Student: The target is a DUF4287 domain-containing protein from Paenibacillus.

Target sequence: MANTEEPRSYESRDIQVLSSIKPSEWTAIELKYHHKSMSELAPWLNEQGTYMHGQIIQEIERRGGLTL

Starting antibody Fv: VH: QVQLPESGPRLVKPSETLSLTCSVSGESITSRLRVYTWIRQHPGKGLEWIGNIILSISQNYSPSLKTRLTISIDTSKNQFYLRLNSATAADTAVYYCARFTGWYDDDTGELKEKQVWGQGTTVTVSS VL: DIVMTQSPLSLPVTPGEPASISCRSSQSLLDSSGYNWLDWYLQKPGQSPQLLIYLASNRASGVPDRFSGSGSGTYFTLKISRVEAEDVGVYYCMQIVQKPATFGQGTKVEIK

Computed backbone of the complex, before any changes:
Amino acid sequence: MANTEEPRSYESRDIQVLSSIKPSEWTAIELKYHHKSMSELAPWLNEQGTYMHGQIIQEIERRGGLTL
Amino acid sequence: QVQLPESGPRLVKPSETLSLTCSVSGESITSRLRVYTWIRQHPGKGLEWIGNIILSISQNYSPSLKTRLTISIDTSKNQFYLRLNSATAADTAVYYCARFTGWYDDDTGELKEKQVWGQGTTVTVSS
Amino acid sequence: DIVMTQSPLSLPVTPGEPASISCRSSQSLLDSSGYNWLDWYLQKPGQSPQLLIYLASNRASGVPDRFSGSGSGTYFTLKISRVEAEDVGVYYCMQIVQKPATFGQGTKVEIK
């Protein structure tokens, strides 16, 4: 039934923990996931949320985009 | 299935704090970024957005209520809350909690999750 | 605040007839990505509101295809091709392009 346990190396840290950490220290999986999530919630983001989304986008661009 | 029952005192005296709880069942409030929302409906009137919370990422409050309003979340209890200080008769309404969604499938454009509303709770502010 | 103005406010109908409700916004609801952030809700008597249409023209899951939404910018229309008795209630448009999110005044649809 549940014989597909995946490695924990791809697991995303809690966003509440990540929000206190600079995006330069996030994994590519975390950057991709939260960029997508915040893009889909954009009308509901306040100034703080929009700034955080901008920092995520800047880090993606600094890494040359996400290839995965 | 996801359910969002509202609870709290149904009668509040003027100048006291109106406090409501939305209990989220059928989903973890932390599993994804979601828009947990409070909306109210005055007697015989239309709908009024009060505010929303997205975990620690964003809080938005109606400007007309902002000075009296706090929306908060307790992830360990899977609940979010409404506090409205200095209640007046104008705060008499049916209060709804809801999970709004901007979450849609990039490939199909369809909403990934349905919007969910609580059943509503009537709060009367009266002497 | 973006003011949402619905017309008509009261709409008596006979089952089987078409119905049309308009919603006008004081500012454009079109975002830079080409989306119109306009939703339509139905509140049936004694019930919580339910989403009918999102992003101006998309039917929510489980909503019959007799409901359709159209419009862009500042003028939007909800159409019911053939009203059924179960369609009675109050219809609201809502914008979420800017905060505070705001609703129209509501259109009461009832059987005459």

All structures and binding effects here are model predictions, with no experiment behind them.

Numbering each chain sequentially, what does VH S56G/VL W37R do?

Tutor: Predicted binding is stronger, making this the current lead. In CDR-L1, VL Arg37 keeps the tryptophan's contact with target Pro43 and adds a hydrogen bond to the Glu40 backbone. CDR-H2 position 56 only grazes the target either way, while VH Thr30 gains hydrogen bonds to target Asp14, Ile15 and Gln16. Either edit could be responsible.

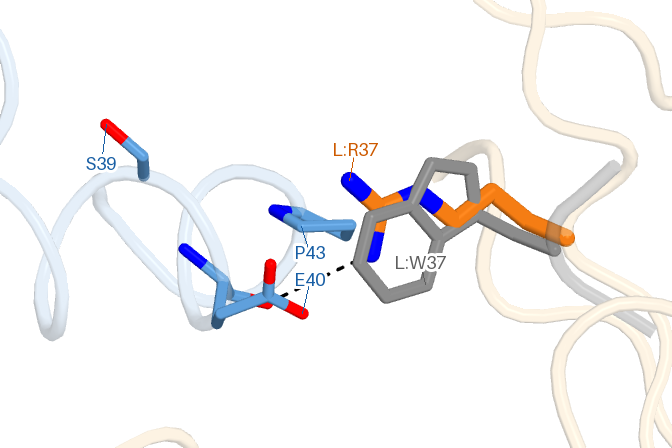
VL W37R by target Ser39, Glu40 and Pro43, with the old side chain gray, the new one orange and target residues blue. Only one of the repeated predictions is pictured each time, with dashes for its possible hydrogen bonds; a bond that most other predictions lack is treated as absent in the text.

Student: What about VH I57T/VL R37Y?

Tutor: Predicted affinity falls sharply. In CDR-H2, VH Ile57 lies against target Ile15, Met38 and Met52; threonine leaves them for Gly49 and a backbone hydrogen bond to Asn46. VL Tyr37 keeps target Pro43 but loses the Glu40 bond. Both losing greasy contact and losing that bond could hurt.

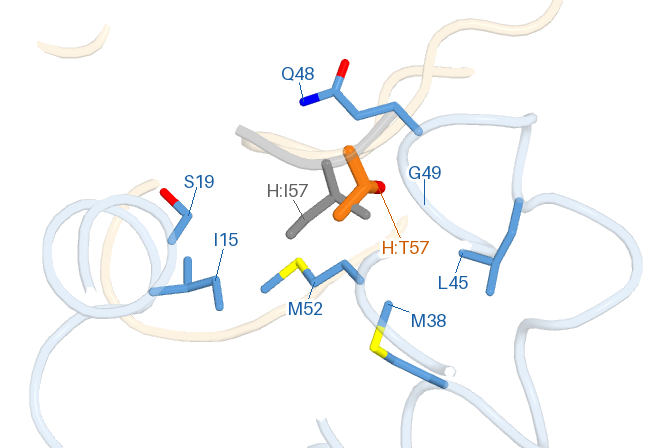
VH I57T near target Ile15, Met38, Gly49 and Met52.

Student: And VH G102S alone?

Tutor: The predicted effect is positive, and it is carried forward. Glycine at this CDR-H3 position hardly reaches the target, whereas serine rests against target Glu40. The pose shifts: VH Arg32 forms a salt bridge with Glu40, VH Ile54 and Leu55 meet target Leu41 and Ile15 respectively, and VH Thr30 loses its recent bonds. The benefit may come through this repositioning.

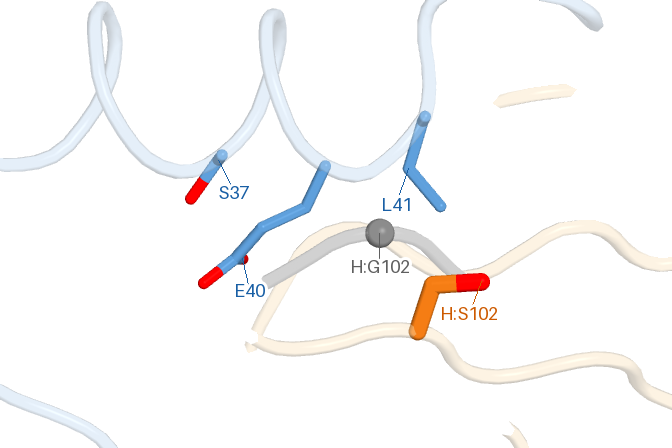
VH G102S beside target Ser37, Glu40 and Leu41.

Student: How does VH L33A/L55F fare?

Tutor: It scores below the current lead. In CDR-H1, VH Leu33 fits against target Ile15, His34 and Ser37, while alanine only brushes the surface. In CDR-H2, Phe55 retains leucine's contacts with target Ile15 and Gln16. The shortened side chain at 33 is the likelier cause, though it isn't tested alone.

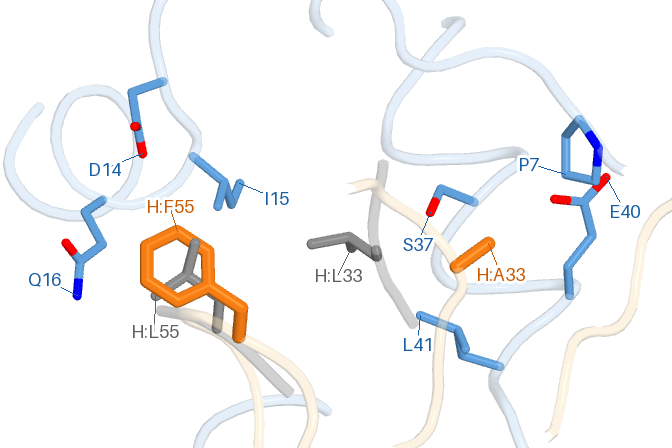
VH L33A/L55F with target Ile15, Gln16, Ser37 and Leu41.

Student: What happens with VH R32G/I57V?

Tutor: Predicted binding is about the same, so neither is kept. Glycine in CDR-H1 gives up the salt bridge to target Glu40 and contact with Pro7. VH Val57 retains only Met38 of isoleucine's partners, and VH Leu33 now also reaches that methionine. The bridge seems dispensable here, unless the edits offset each other.

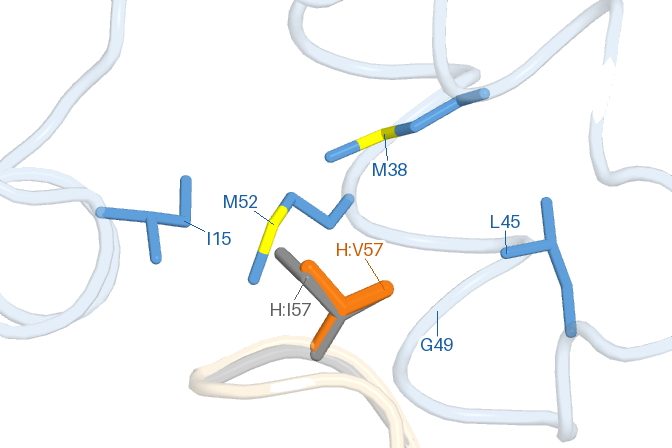
VH I57V near target Ile15, Met38 and Met52.

Student: Does VH V35I change anything?

Tutor: The predicted effect is neutral, and valine stays. Both side chains at this CDR-H1 position nestle against target Leu41 and Trp44. The hydrophobic site apparently accepts an extra carbon without rewarding it.

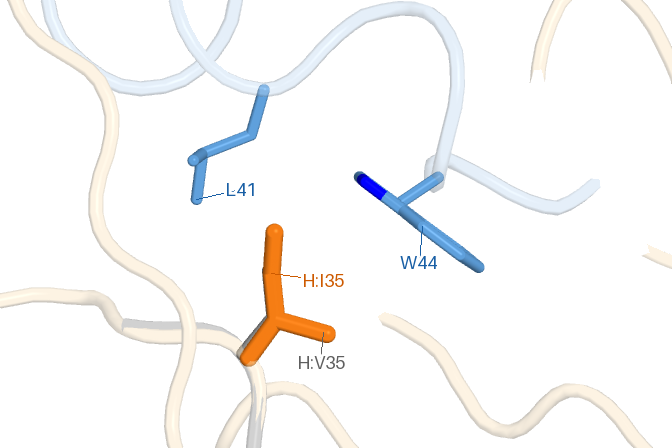
VH V35I beside target Leu41 and Trp44.

Student: How about VH N60S/VL S61D?

Tutor: This candidate scores level with the current lead and isn't adopted. In CDR-H2, serine preserves asparagine's hydrogen bond to the target Trp44 backbone, suggesting that either small donor serves. VL position 61, in CDR-L2, merely skims the target's N-terminus before and after.

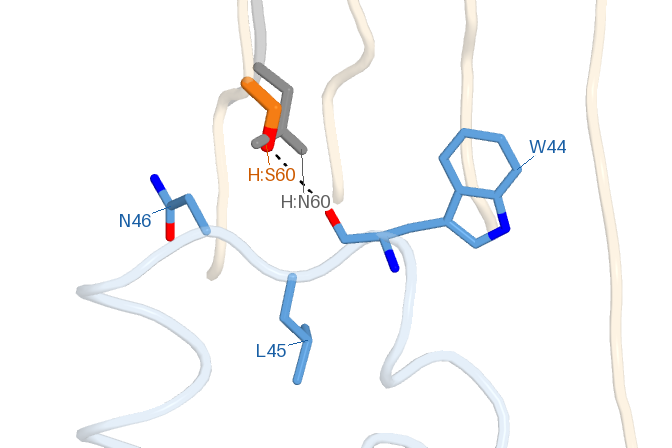
VH N60S near target Trp44, Leu45 and Asn46.

Student: What comes of VH V35A/N52Y?

Tutor: The pair is expected to reduce affinity. VH Ala35 still touches target Trp44 but misses Leu41. In CDR-H2, Tyr52 keeps its Trp44 contact and adds a bond to that residue's backbone, yet VH Trp49 loses Trp44 and VH Ile54 loses Leu41. The new bond seems not to repay the looser hydrophobic fit.

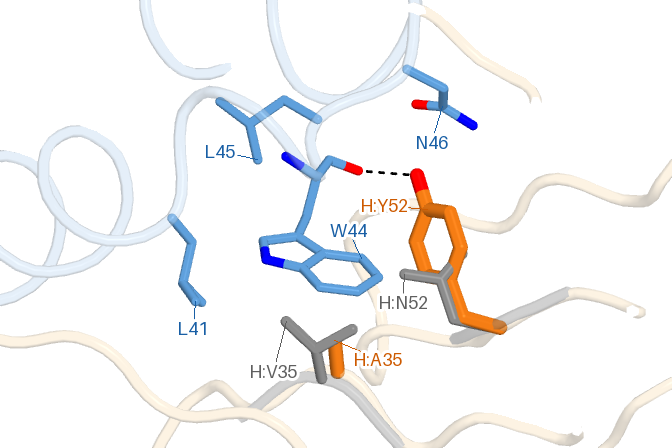
VH V35A/N52Y around target Leu41 and Trp44.

Student: And VH V35Q/Y104H?

Tutor: Predicted binding is much weaker. VH Gln35 keeps valine's contacts and hydrogen-bonds to target Trp44. In CDR-H3, His104 trades tyrosine's Ser39 contact for Lys36 and adds hydrogen bonding there and at Glu40. However, VH Phe100 leaves Trp44 and VH Ser102 leaves Glu40. Burying a polar amide in a greasy site may cost more than the bonds return.

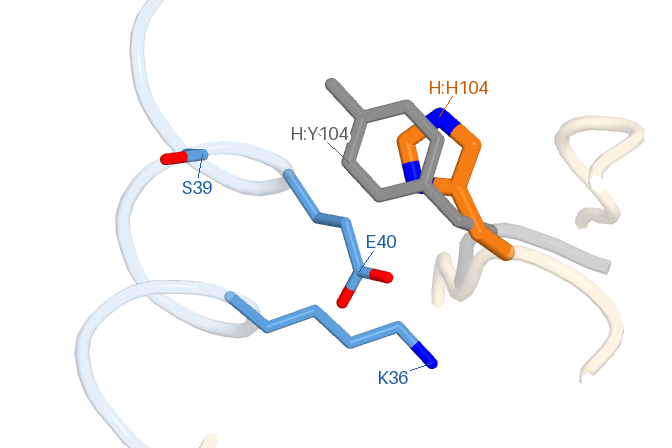
VH Y104H by target Lys36, Ser39 and Glu40.

Student: What does VL K99M do?

Tutor: Predicted affinity holds steady, and lysine stays. In CDR-L3, it donates hydrogen bonds to the backbone of target Pro43 and Leu45. Methionine cannot, but leans on Trp44 instead, while VH Trp49 loses that contact. These changes may roughly cancel.

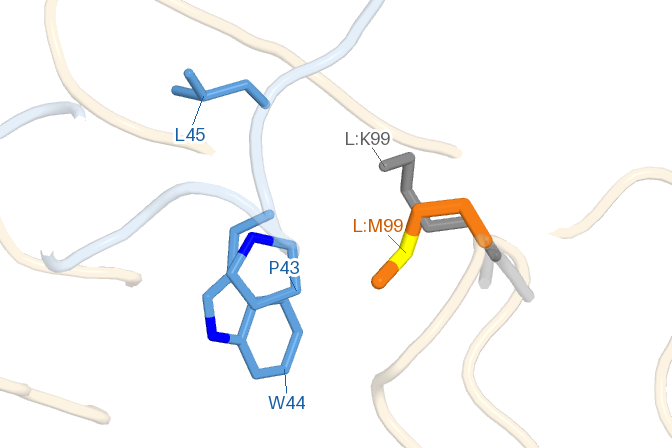
VL K99M near target Pro43, Trp44 and Leu45.

Student: How does VH W103I/D105H compare?

Tutor: The predicted effect is negative. In CDR-H3, Trp103 covers target Glu5 and Pro7 and bonds to the Glu5 backbone; isoleucine just grazes Glu40. Position 105 has no lasting contact either way, and VH Tyr104 loses its backbone bond to Glu40. Removing the large ring plausibly loosens the loop's hold.

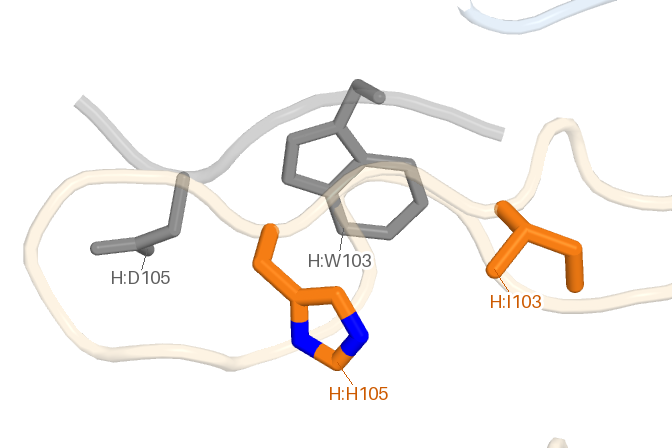
VH W103I/D105H, with no target residue near enough to be drawn.

Student: What about VH S31E/I57V?

Tutor: Predicted affinity rises, so this becomes the current lead. In CDR-H1, Ser31 scarcely meets the target, whereas Glu31 makes a backbone-to-backbone hydrogen bond with target Arg8. VH Val57 loses Met52, keeps Ile15 and Met38, and gains a similar bond with Gly49. Neither bond uses the new side chain, so the loops may simply sit better. I57V also appeared in a neutral pair, so it can't take the credit alone.

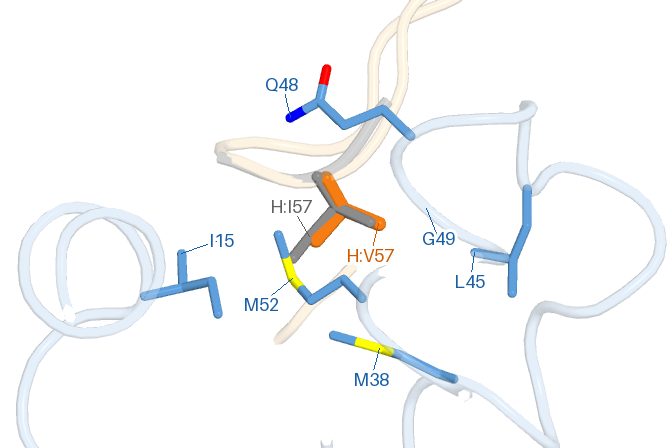
VH I57V among target Ile15, Met38, Gly49 and Met52.

Student: And VH L55T/T101E?

Tutor: That scores below the current lead. VH Thr55 keeps target Gln16 but loses Ile15. In CDR-H3, Thr101 touches and hydrogen-bonds to target Glu5, while glutamate makes no stable contact, and VH Trp103 also leaves Thr4 and Glu5. Repulsion between the glutamates is plausible, as is a cost from uncovering Ile15.

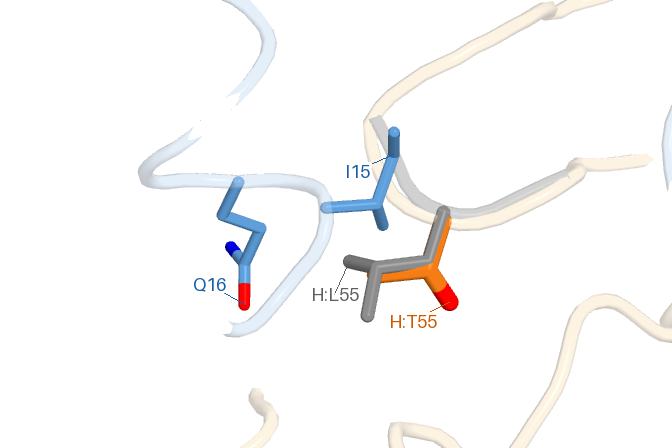
VH L55T beside target Ile15 and Gln16.

Student: What is the effect of VH R32K/L55Y?

Tutor: Predicted binding hardly changes, and neither edit is retained. VH Lys32 lacks arginine's salt bridge to target Glu40 and bonds to the backbone of Pro7 instead of Glu6. VH Tyr55 keeps Ile15 and Gln16 and adds a hydrogen bond to Asp14, but VH Leu33 and Val57 lose Ile15. Gains and losses appear to balance.

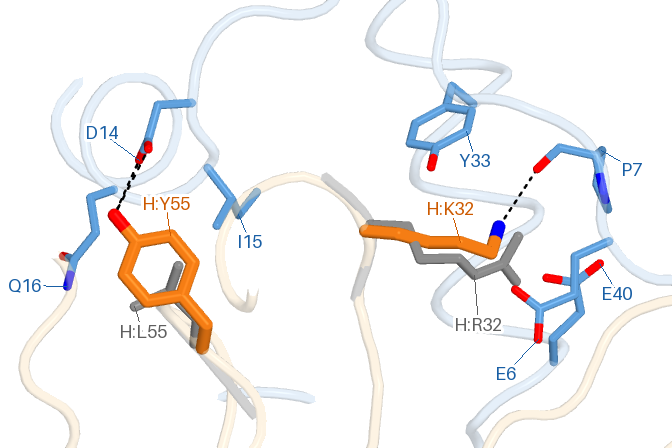
VH R32K/L55Y with target Glu6, Pro7, Asp14, Ile15 and Glu40.

Student: How does VH V35F/N60G do?

Tutor: It is expected to reduce affinity greatly. VH Phe35 touches target Trp44 but loses Leu41, and Gly60 has no side chain to bond to the Trp44 backbone. VH Trp49 and Asn52 also lose Trp44. Crowding by the ring and the missing bond could each disturb this site.

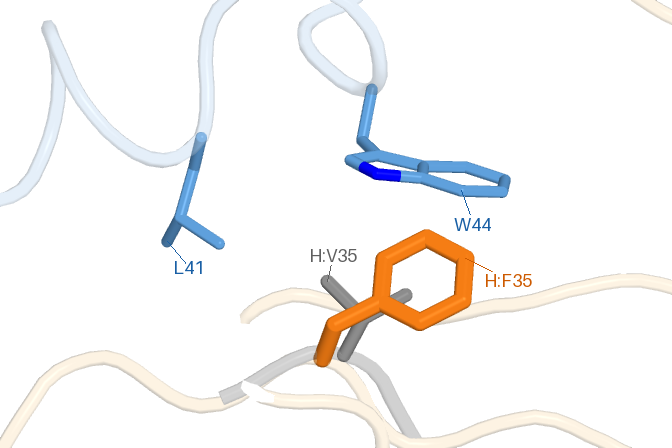
VH V35F near target Leu41 and Trp44.

Student: And VH S102N?

Tutor: Predicted affinity falls steeply. Asparagine turns serine's close contact with target Glu40 into glancing ones with Glu40, Pro43 and Trp44. VH Arg32 loses its salt bridge and VH Val35 loses Leu41. As this is the only edit, the position probably fits serine but not a larger amide.

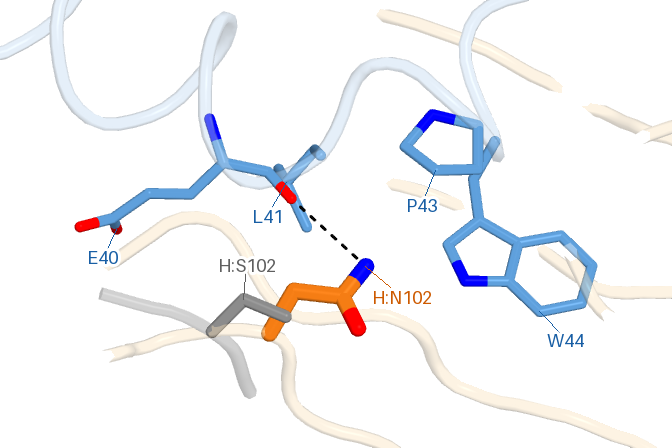
VH S102N by target Glu40, Leu41, Pro43 and Trp44.

Student: Which candidate is best overall?

Tutor: The one carrying VH S31E/S56G/I57V/G102S and VL W37R. Its predicted binding is much stronger than the start's, with a confidently modelled interface.

Final sequence: VH: QVQLPESGPRLVKPSETLSLTCSVSGESITERLRVYTWIRQHPGKGLEWIGNIILGVSQNYSPSLKTRLTISIDTSKNQFYLRLNSATAADTAVYYCARFTSWYDDDTGELKEKQVWGQGTTVTVSS VL: DIVMTQSPLSLPVTPGEPASISCRSSQSLLDSSGYNRLDWYLQKPGQSPQLLIYLASNRASGVPDRFSGSGSGTYFTLKISRVEAEDVGVYYCMQIVQKPATFGQGTKVEIK

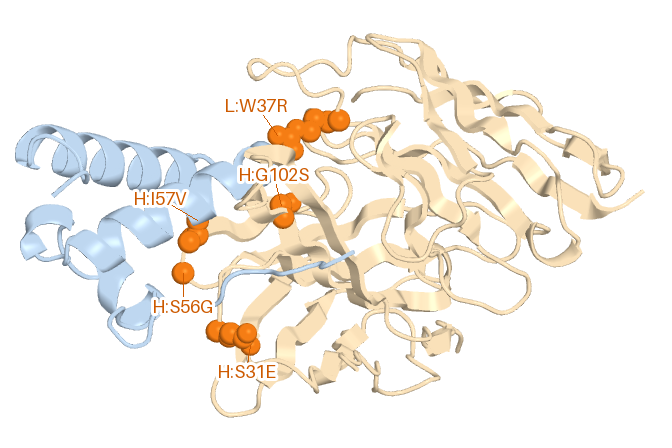
The final complex, with the target pale blue, the binder pale orange and side chains that differ from the start as orange spheres.

Student: So what does this target want from a binder?

Tutor: The predictions favor a snug, largely hydrophobic enclosure of target Trp44 and neighboring Leu41, built from VH Val35, Trp49, Ile54 and Phe100 with VL Ile96 and Ala101. VH 35 suits valine or isoleucine. Target Ile15 and Met38 call for nonpolar side chains too: leucine at VH 33, isoleucine or valine at 57, and leucine or perhaps tyrosine at 55 beside Ile15.

Among polar contacts, they favor asparagine or serine at VH 60 for the Trp44 backbone, and serine at VH 102 against target Glu40, the only gain isolated by a single edit. The best design also keeps VH Ser58 bonded to target Asn46, VL Arg37 against Pro43, and VH Thr101 and Trp103 at Glu5, with VH Arg34 and Arg99 supplying opposite charge.

Avoid asparagine at VH 102. On the weaker evidence of paired edits, also avoid alanine, glutamine or phenylalanine at VH 35, shrinking 33 or 103, threonine at 55 or 57, glycine at 60 and an acid at 101. Extra hydrogen bonds bring no predicted gain in candidates that loosen the fit around target Trp44.